Mutations in a nanobody designed against HypA

The target was the hydrogenase maturation factor HypA from an Altiarchaeales archaeon.

Target sequence: MQMHEFSIAADIVDSAIKEAEDHKAKKIKEILLEIGQLTLINPEQLEFAIQSTASDTIADGLKIRIEILPVEIECEEKHRNKVEYRGKDYFLFLSELKCPECGKPVRIISGKECILKRIVAE

Starting nanobody, numbered sequentially along the chain: QVQLVQSGGGLVQAGGSLRLSCAASVRLSDLILIGWYRQAPGKQRELVADITSFGRTIYADSGKGRFTISRDNAKNTVYLQMNRLKPEDTAVYYCHAISYDNPGESAWGQGTQVTVSS

Co-folded model of the target and the binder:
């Protein structure tokens, strides 16, 4: 079991509760998370950790929706492309990244997200 | 360009412990991963441990249960705690990182000798 999902879950729940309390809400019903593929966060483990952390809070029993964001790259010619990471050798995947249009080196512009995008509260 | 400054290492008797450090010239949040490889004489360089920007750890089987990778984001530094060292752990240990800005160009530290005597 990887402990980092519980640390991330604690941060997410704390943020959601603070935002809800700032708006005088009494109950959090749902959250939407955007999780980039490069974070290597396991969505099922994260969901479990959030539900566990939310127990006995205003977020108890919340519905959790997770959107996985693909890796997006950009080369110096400003070609933007989405690339798929399918869980193979992580180092090899990263070391072979090149622009599919021109073959030039790239930077990663999306895929590192761990964002609490939306809170539904009452 | 990411620069990695290694410290730690040395000579230790079997069963002992060492802690390796690697300070990055950038924030750890700018790195996709950072960790250690090692190379024993006559062998290829092999993964020891990696940690991602969100704290997921990846361990090679050879050190699993004995080695722990951790980080201090405030110091831009990662650590490898090596316990119950064996003569087979004798190698040069290299810090390694990949950045979001240039993932195709890995950064490597200069290497730190670890020698485990029987």
């Amino acid at each position: 079991m990887q402990m980092h999902e519980f640390s991330i879950a604690a941060d997410i729940v704390d943020s959601a509760i603070k935002e809800a309390e700032d708006h005088k809400a009494k109950k959090i019903k749902e959250i939407l998370l955007e999780i980039g593929q490069l974070t290597l966060i396991n969505p099922e483990q994260l969901e479990f950790a959030i539900q566990s952390t939310a127990s006995d809070t205003i977020a108890d029993g919340l519905k959790i929706r997770i959107e996985i964001l693909p890796v997006e790259i950009e080369c110096e010619e400003k070609h933007r492309n989405k690339v798929e990471y399918r869980g193979k050798d992580y180092f090899l995947f990263l070391s072979e990244l090149k622009c599919p249009e021109c073959g030039k080196p790239v930077r990663i512009i999306s895929g590192k997200e761990c964002i609490l995008k939306r809170i539904v509260a009452e | 360009q990411v620069q990695l400054v290694q410290s730690g290492g040395g000579l230790v008797q079997a069963g002992g412990s060492l802690r390796l450090s690697c300070a990055a010239s950038v924030r750890l949040s700018d790195l996709i991963l950072i960790g250690w490889y090692r190379q024993a004489p006559g062998k290829q360089r092999e993964l020891v441990a990696d940690i991602t920007s969100f704290g997921r750890t990846i361990y090679a089987d050879s050190g699993k249960g004995r080695f722990t990778i951790s980080r201090d984001n405030a110091k831009n530094t990662v650590y490898l705690q090596m316990n119950r060292l064996k003569p087979e752990d004798t190698a040069v240990y290299y810090c390694h990182a990949i950045s979001y800005d240039n993932p195709g160009e890995s950064a490597w530290g200069q290497g730190t000798q670890v020698t485990v005597s029987s």

All structures and outcomes below were predicted by computation, and none was measured in an experiment.

Round 1. With p.Pro103Gly in CDR3, the nanobody was predicted to bind far more weakly than the starting design, which remained the reference. The proline had rested against target Leu97 and Ile108, whereas the variant could not be placed reliably on the target. Glycine removes a nonpolar ring and loosens the backbone, and either change may have been costly.

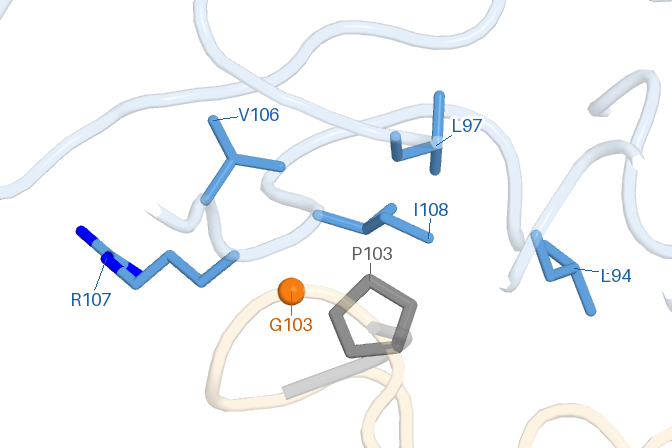
The p.Pro103Gly variant laid onto the reference pose, with the old side chain gray, the new residue orange and target Leu94, Leu97, Val106, Arg107 and Ile108 blue. Each close-up shows one of several predicted models, with close polar atoms joined by dashes; the text goes by what most predictions agree on, which may be fewer bonds.

Round 2. The CDR3 mutation p.Asp101Glu left predicted affinity essentially unchanged and was not kept. Aspartate had only grazed target Val106 and Arg107, while the longer glutamate lay against Arg107 and formed a salt bridge with it. Such charge pairs often gain little because both partners must shed water, which may have applied here.

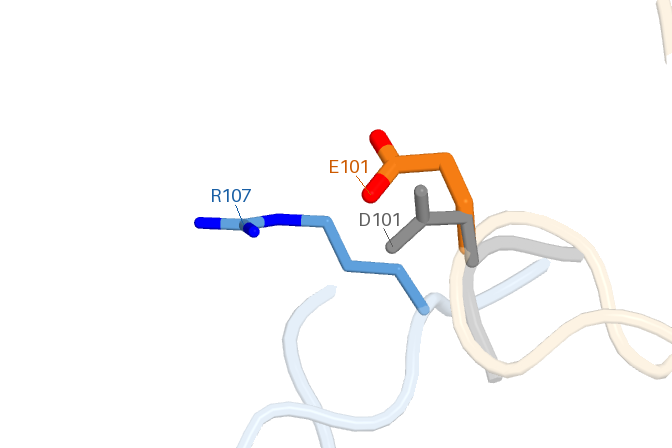
The p.Asp101Glu mutation beside target Arg107.

Round 3. A variant carrying p.Tyr100Val in CDR3 was predicted to bind about as well as the reference, which stood. Valine gave up the tyrosine's packing against target Leu38 and Ile108 but preserved the Lys112 contact and the hydrogen bond between its backbone and that of Ile108. The large ring thus seemed dispensable, although new contacts from binder Ser29, Leu33 and Ser106 may have compensated.

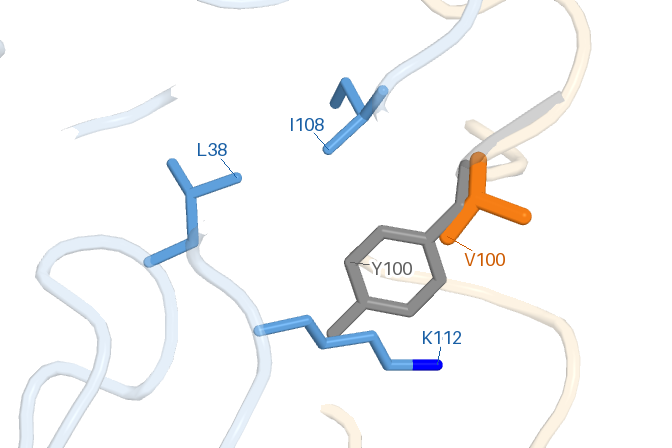
The p.Tyr100Val mutation with target Leu38, Ile108 and Lys112.

Round 4. In CDR2, p.Ile58Ala made no appreciable difference to predicted affinity and was set aside. Isoleucine had merely brushed target Leu40, and alanine made no lasting contact, so there was probably little to lose. Binder Thr52 also parted from target Leu40, and binder Tyr100 from target Leu38, without evident penalty.

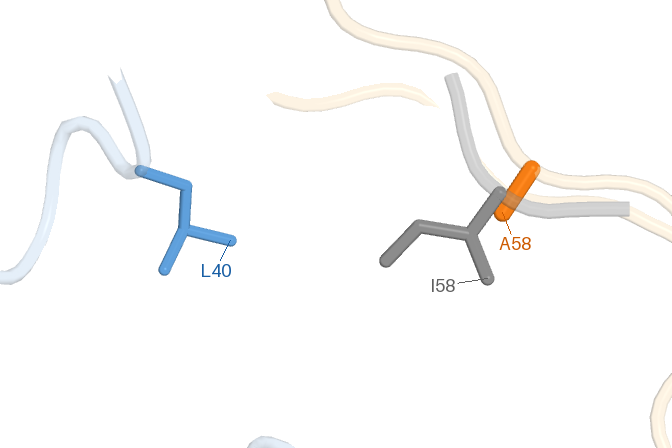
The p.Ile58Ala mutation near target Leu40.

Round 5. Predicted affinity held level with p.Pro103Val, so proline stayed. Valine maintained the packing against target Leu97 and Ile108, reached Leu94 and formed a backbone hydrogen bond with the backbone of Val106. Read alongside round 1, this suggested that the CDR3 position needed a compact nonpolar side chain more than proline's particular ring.

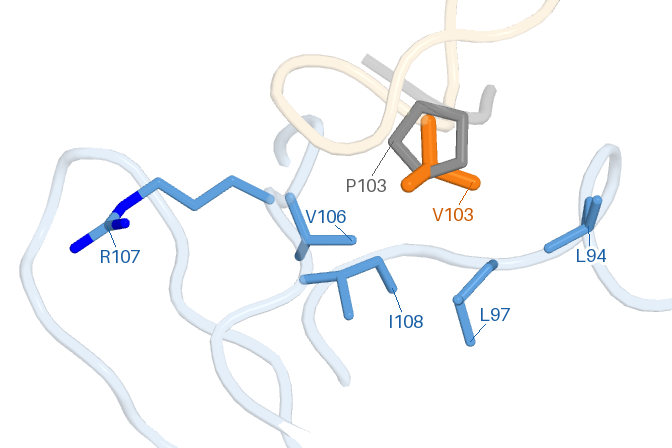
The p.Pro103Val mutation among target Leu94, Leu97, Val106, Arg107 and Ile108.

Round 6. The neighboring CDR3 mutation p.Gly104Met gave a much poorer predicted binder and was discarded. Glycine had made only glancing contact with target Leu94, and with methionine no dependable binding arrangement emerged. The loop may have lacked room for a long side chain, or needed a backbone conformation that glycine adopts easily.

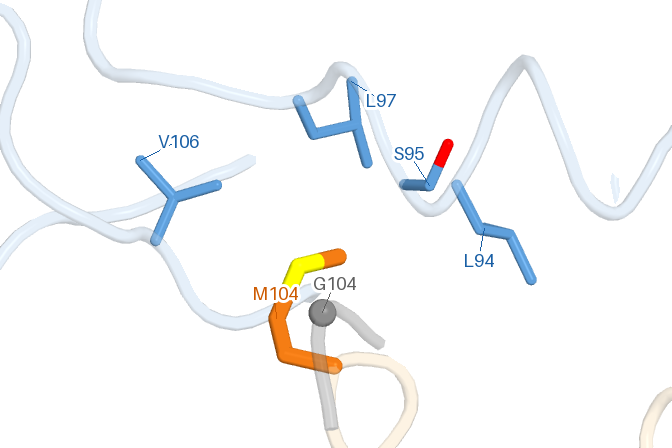
The p.Gly104Met mutation with target Leu94, Ser95, Leu97 and Val106.

Round 7. With p.Leu31Phe in CDR1, predicted binding was comparable to that of the reference, and the mutation was dropped. Neither side chain touched the target consistently, so the larger ring apparently had nothing to bury itself against. Nearby, binder Leu33 picked up target Phe91 and Leu94, while binder Thr52 and Tyr100 each lost a contact.

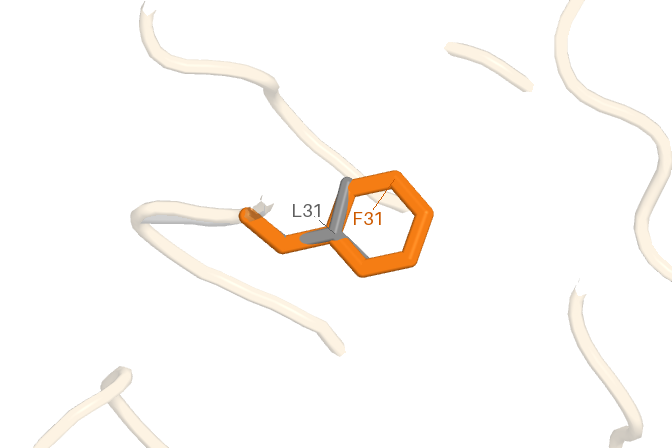
The p.Leu31Phe mutation, with no target residue close enough to be drawn.

Round 8. Predicted affinity was far lower with p.Tyr100His, and tyrosine was retained. Where the CDR3 tyrosine had lain against target Leu38, Ile108 and Lys112, histidine yielded no trustworthy pose. Since the smaller valine had been tolerated, the likelier problem was placing a polar ring on a largely nonpolar surface.

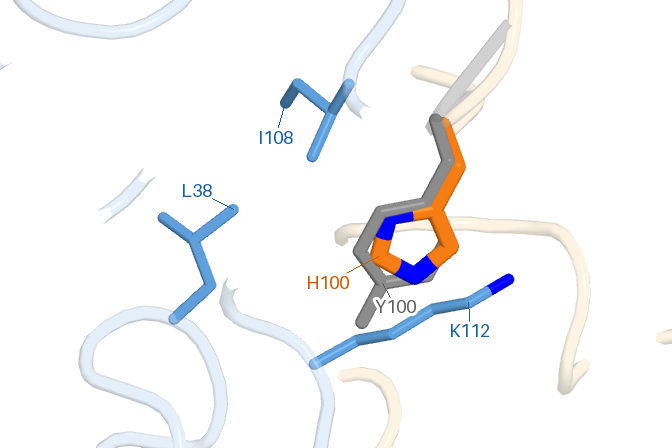
The p.Tyr100His variant laid onto the reference pose, with target Leu38, Ile108 and Lys112.

Round 9. The p.Tyr100Lys variant was predicted to bind much more weakly and was rejected. The tyrosine's packing and backbone hydrogen bond again gave way to an uncertain placement. A positive charge would plausibly be unwelcome beside target Leu38 and Ile108, and could also be repelled by target Lys112.

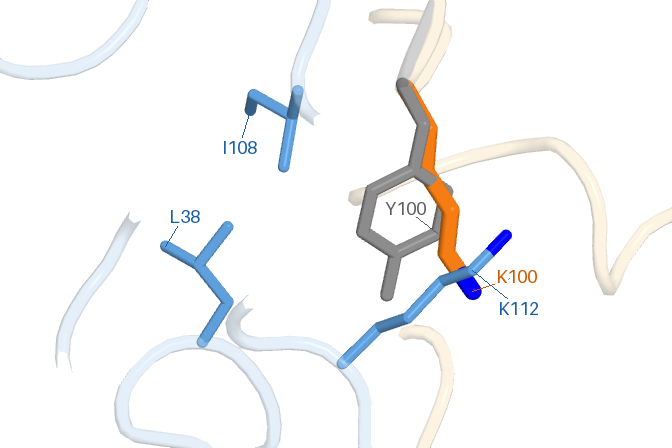
The p.Tyr100Lys variant laid onto the reference pose, with target Leu38, Ile108 and Lys112.

Round 10. The CDR2 mutation p.Arg56His produced a better predicted binder, which became the reference. Arginine had packed against target His4 and Leu40, formed a salt bridge with Glu5 and hydrogen-bonded to the Leu40 backbone. Histidine lost both polar interactions but kept the packing and extended it to Gln2, so a compact ring may have suited this spot better than a long, flexible cation. Binder Leu33 and Ser106 also gained contacts on the target helix bearing Phe91, though similar gains had not helped in rounds 3 and 7.

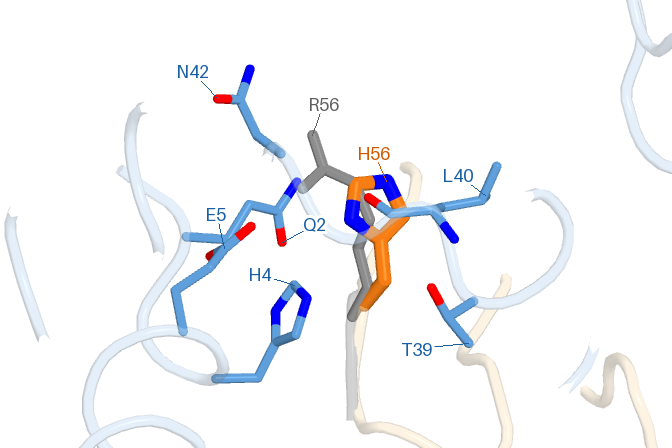
The p.Arg56His mutation with target Gln2, His4, Glu5, Thr39, Leu40 and Asn42.

Round 11. Adding p.Pro103Glu made predicted affinity much lower, so the reference was unchanged. In that design the CDR3 proline sat against target Leu97, Val106 and Ile108, but the glutamate variant had no convincing pose. Burying a carboxylate among these aliphatic residues would be costly, consistent with the tolerance for valine and the loss with glycine.

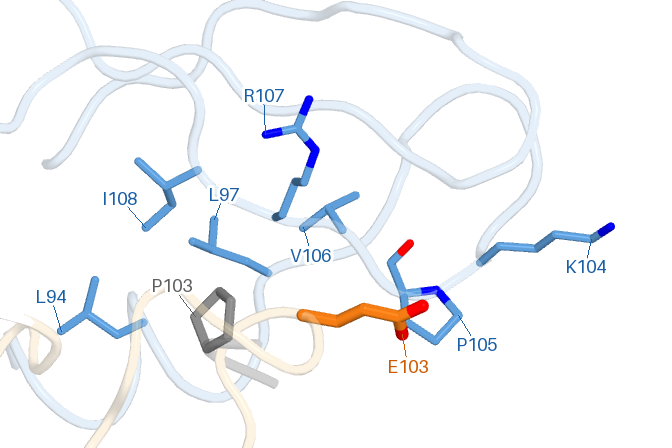
The p.Pro103Glu variant laid onto the reference pose, with nearby target residues including Leu94, Leu97, Val106 and Ile108.

Round 12. With p.Ile58Arg, the nanobody was predicted to bind more weakly, and the mutation was not adopted. The CDR2 isoleucine now packed against target Tyr90, and arginine kept that contact while adding a salt bridge to Asp89. However, binder Ile32 lost target Tyr90 and Ile108, and binder Leu33 lost target Leu94. The charge pair apparently did not repay this disturbance of CDR1 packing.

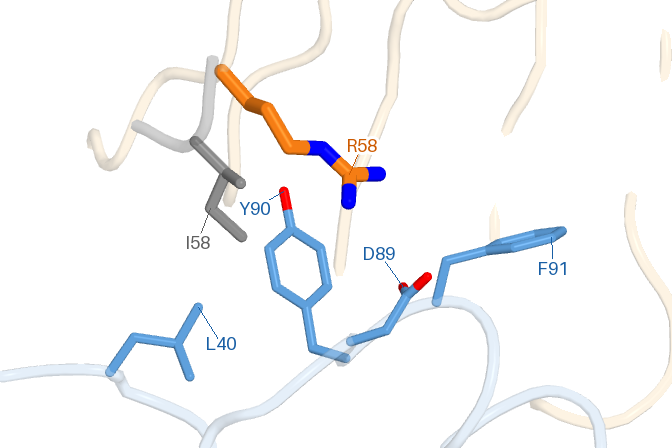
The p.Ile58Arg mutation with target Leu40, Asp89, Tyr90 and Phe91.

Round 13. In CDR3, p.Ile98Tyr gave a poorer predicted binder and was not carried forward. Isoleucine had touched both Phe91 and Leu94 on a target helix, whereas tyrosine touched only Leu94. Binder His96, Ser106 and Trp108 also lost target Phe91, although binder Asp50 gained it. The tyrosine seemed to have unsettled the cluster around that ring.

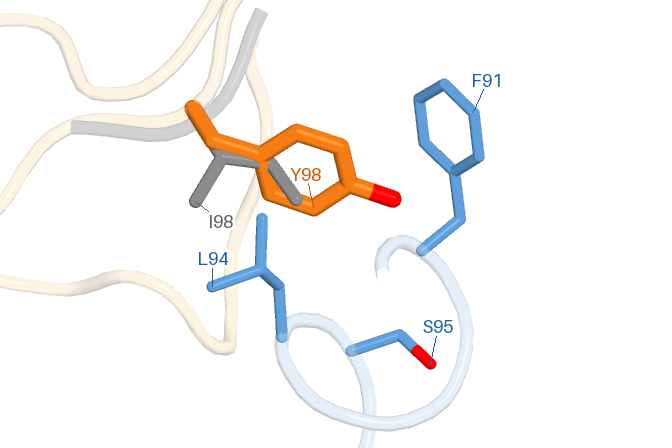
The p.Ile98Tyr mutation with target Phe91, Leu94 and Ser95.

Round 14. Predicted affinity was higher with p.Ile98Phe, which joined p.Arg56His in the reference. Phenylalanine preserved the isoleucine's contacts with target Phe91 and Leu94 and also reached Ser95. Binder Asn102 gained a backbone hydrogen bond to target Val106 and binder Thr52 regained target Leu40, while binder Leu33 and Ser106 left target Phe91. Phenylalanine differs from tyrosine only in lacking the hydroxyl, suggesting that this helical surface welcomed a ring but not a polar tip.

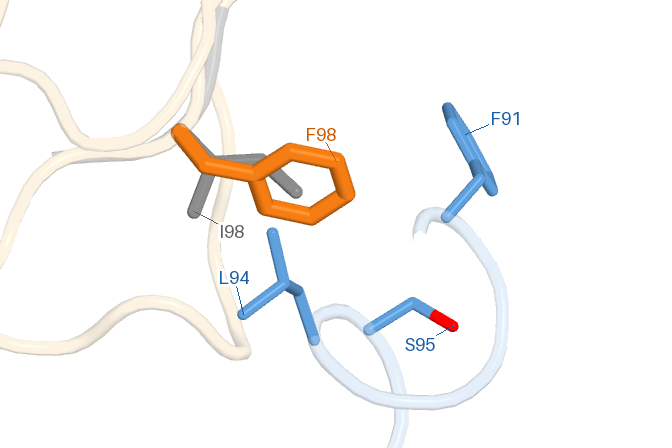
The p.Ile98Phe mutation with target Phe91, Leu94 and Ser95.

Round 15. The p.Tyr100Phe variant was an equivalent predicted binder, and tyrosine remained. Phenylalanine kept the backbone hydrogen bond to target Ile108 and the packing against Ile108 and Lys112, and added Leu38. The hydroxyl appeared unnecessary, in keeping with a CDR3 position that accepted hydrophobic side chains of quite different sizes.

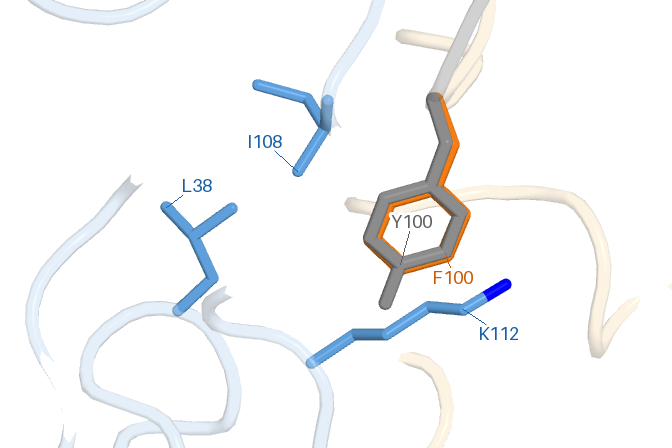
The p.Tyr100Phe mutation with target Leu38, Ile108 and Lys112.

Round 16. In CDR1, p.Leu33Ile left predicted affinity about where it was and was not retained. Leucine had contacted target Tyr90 and Leu94, but its isomer reached only Tyr90. Binder Asp50 gained a hydrogen bond and packing with that tyrosine, and binder Ile58 also met it as binder Ile32 withdrew. These exchanges seemed to cancel out.

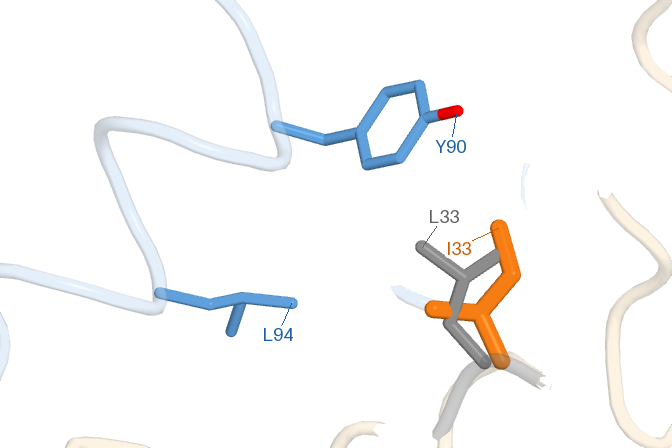
The p.Leu33Ile mutation with target Tyr90 and Leu94.

Round 17. With p.Phe98Leu, the design was predicted to bind far more weakly, so phenylalanine stayed. Leucine still touched target Phe91 and Leu94 but no longer Ser95. The backbone hydrogen bond from binder Asn102 disappeared, binder Thr52 lost target Leu40, and binder Leu33 traded target Leu94 for Phe91. The flat ring probably helped seat CDR3, though the contacts did not fully explain so large a drop.

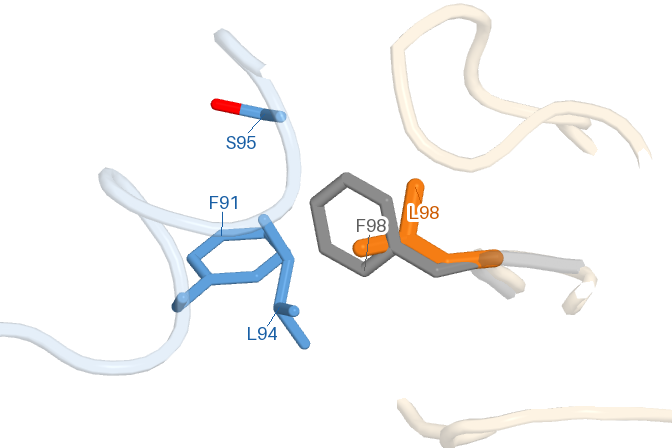
The p.Phe98Leu mutation with target Phe91, Leu94 and Ser95.

Round 18. The CDR2 variant p.Thr52Phe was predicted to bind more tightly and became the reference. Threonine had touched only target Leu40, whereas phenylalanine spanned Leu40 and Tyr90. Binder Asp50 and Ile58 also engaged target Tyr90, while binder Ile32, Leu33 and Phe54 lost target Tyr90, Leu94 and Ile8, respectively. Much the same rearrangement had brought no benefit in round 16, so the new ring's own packing was the likelier source of the gain.

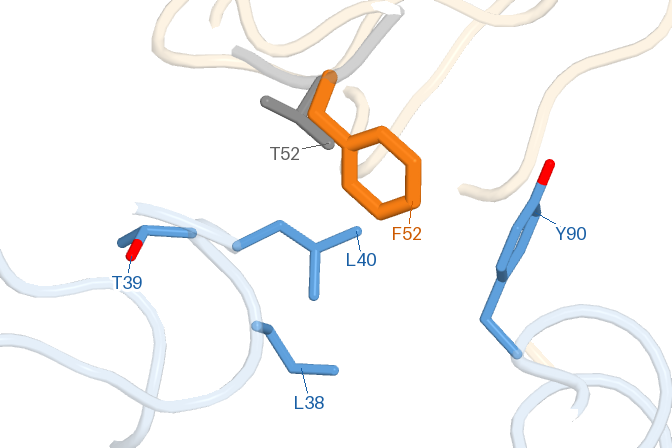
The p.Thr52Phe mutation with target Leu38, Thr39, Leu40 and Tyr90.

The best design overall carried p.Thr52Phe + p.Arg56His + p.Ile98Phe. It was a far better predicted binder than the starting nanobody, and its interface was modelled with confidence.

Final sequence: QVQLVQSGGGLVQAGGSLRLSCAASVRLSDLILIGWYRQAPGKQRELVADIFSFGHTIYADSGKGRFTISRDNAKNTVYLQMNRLKPEDTAVYYCHAFSYDNPGESAWGQGTQVTVSS

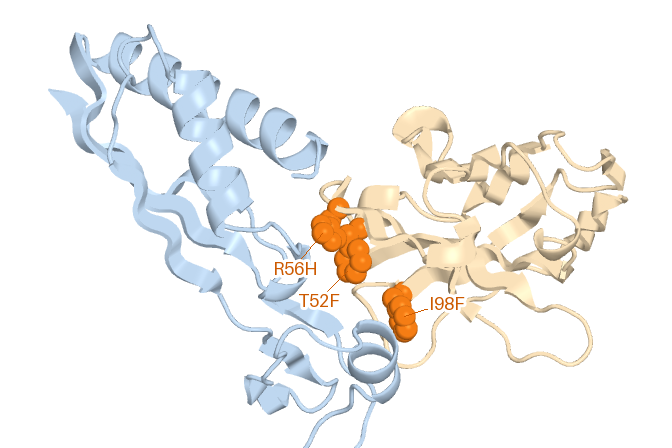
The whole final complex, with the target pale blue, the binder pale orange and the side chains that differ from the start shown as orange spheres.

The predictions favored hydrophobic and aromatic cover of the target helix bearing Tyr90, Phe91 and Leu94. Phenylalanine served best among the residues tried at binder position 98, sharing target Phe91 with binder Tyr37, His96 and Trp108. Binder Phe52 linked target Tyr90 to Leu40, with Leu33, Asp50 and Ile58 of the binder also gathered around Tyr90.

Elsewhere in CDR2, histidine was preferred to arginine at position 56, against target Gln2, His4 and Leu40, and in the final model it also hydrogen-bonded to the Leu40 backbone. Binder Phe54, against target Thr39, Ile41 and Cys114, and binder Thr57, hydrogen-bonded to target Gln2, contributed to the modelled interface but were never varied.

In CDR3, the models favored backbone hydrogen bonds from positions 100 and 102 to target Ile108 and Val106. They accepted tyrosine, phenylalanine or valine at 100 and proline or valine at 103, and preferred glycine to methionine at 104. They argued against histidine or lysine at 100, glycine or glutamate at 103, tyrosine or leucine at 98, and arginine at 58. Neither added salt bridge raised predicted affinity, whereas every retained mutation placed an aromatic ring against the target.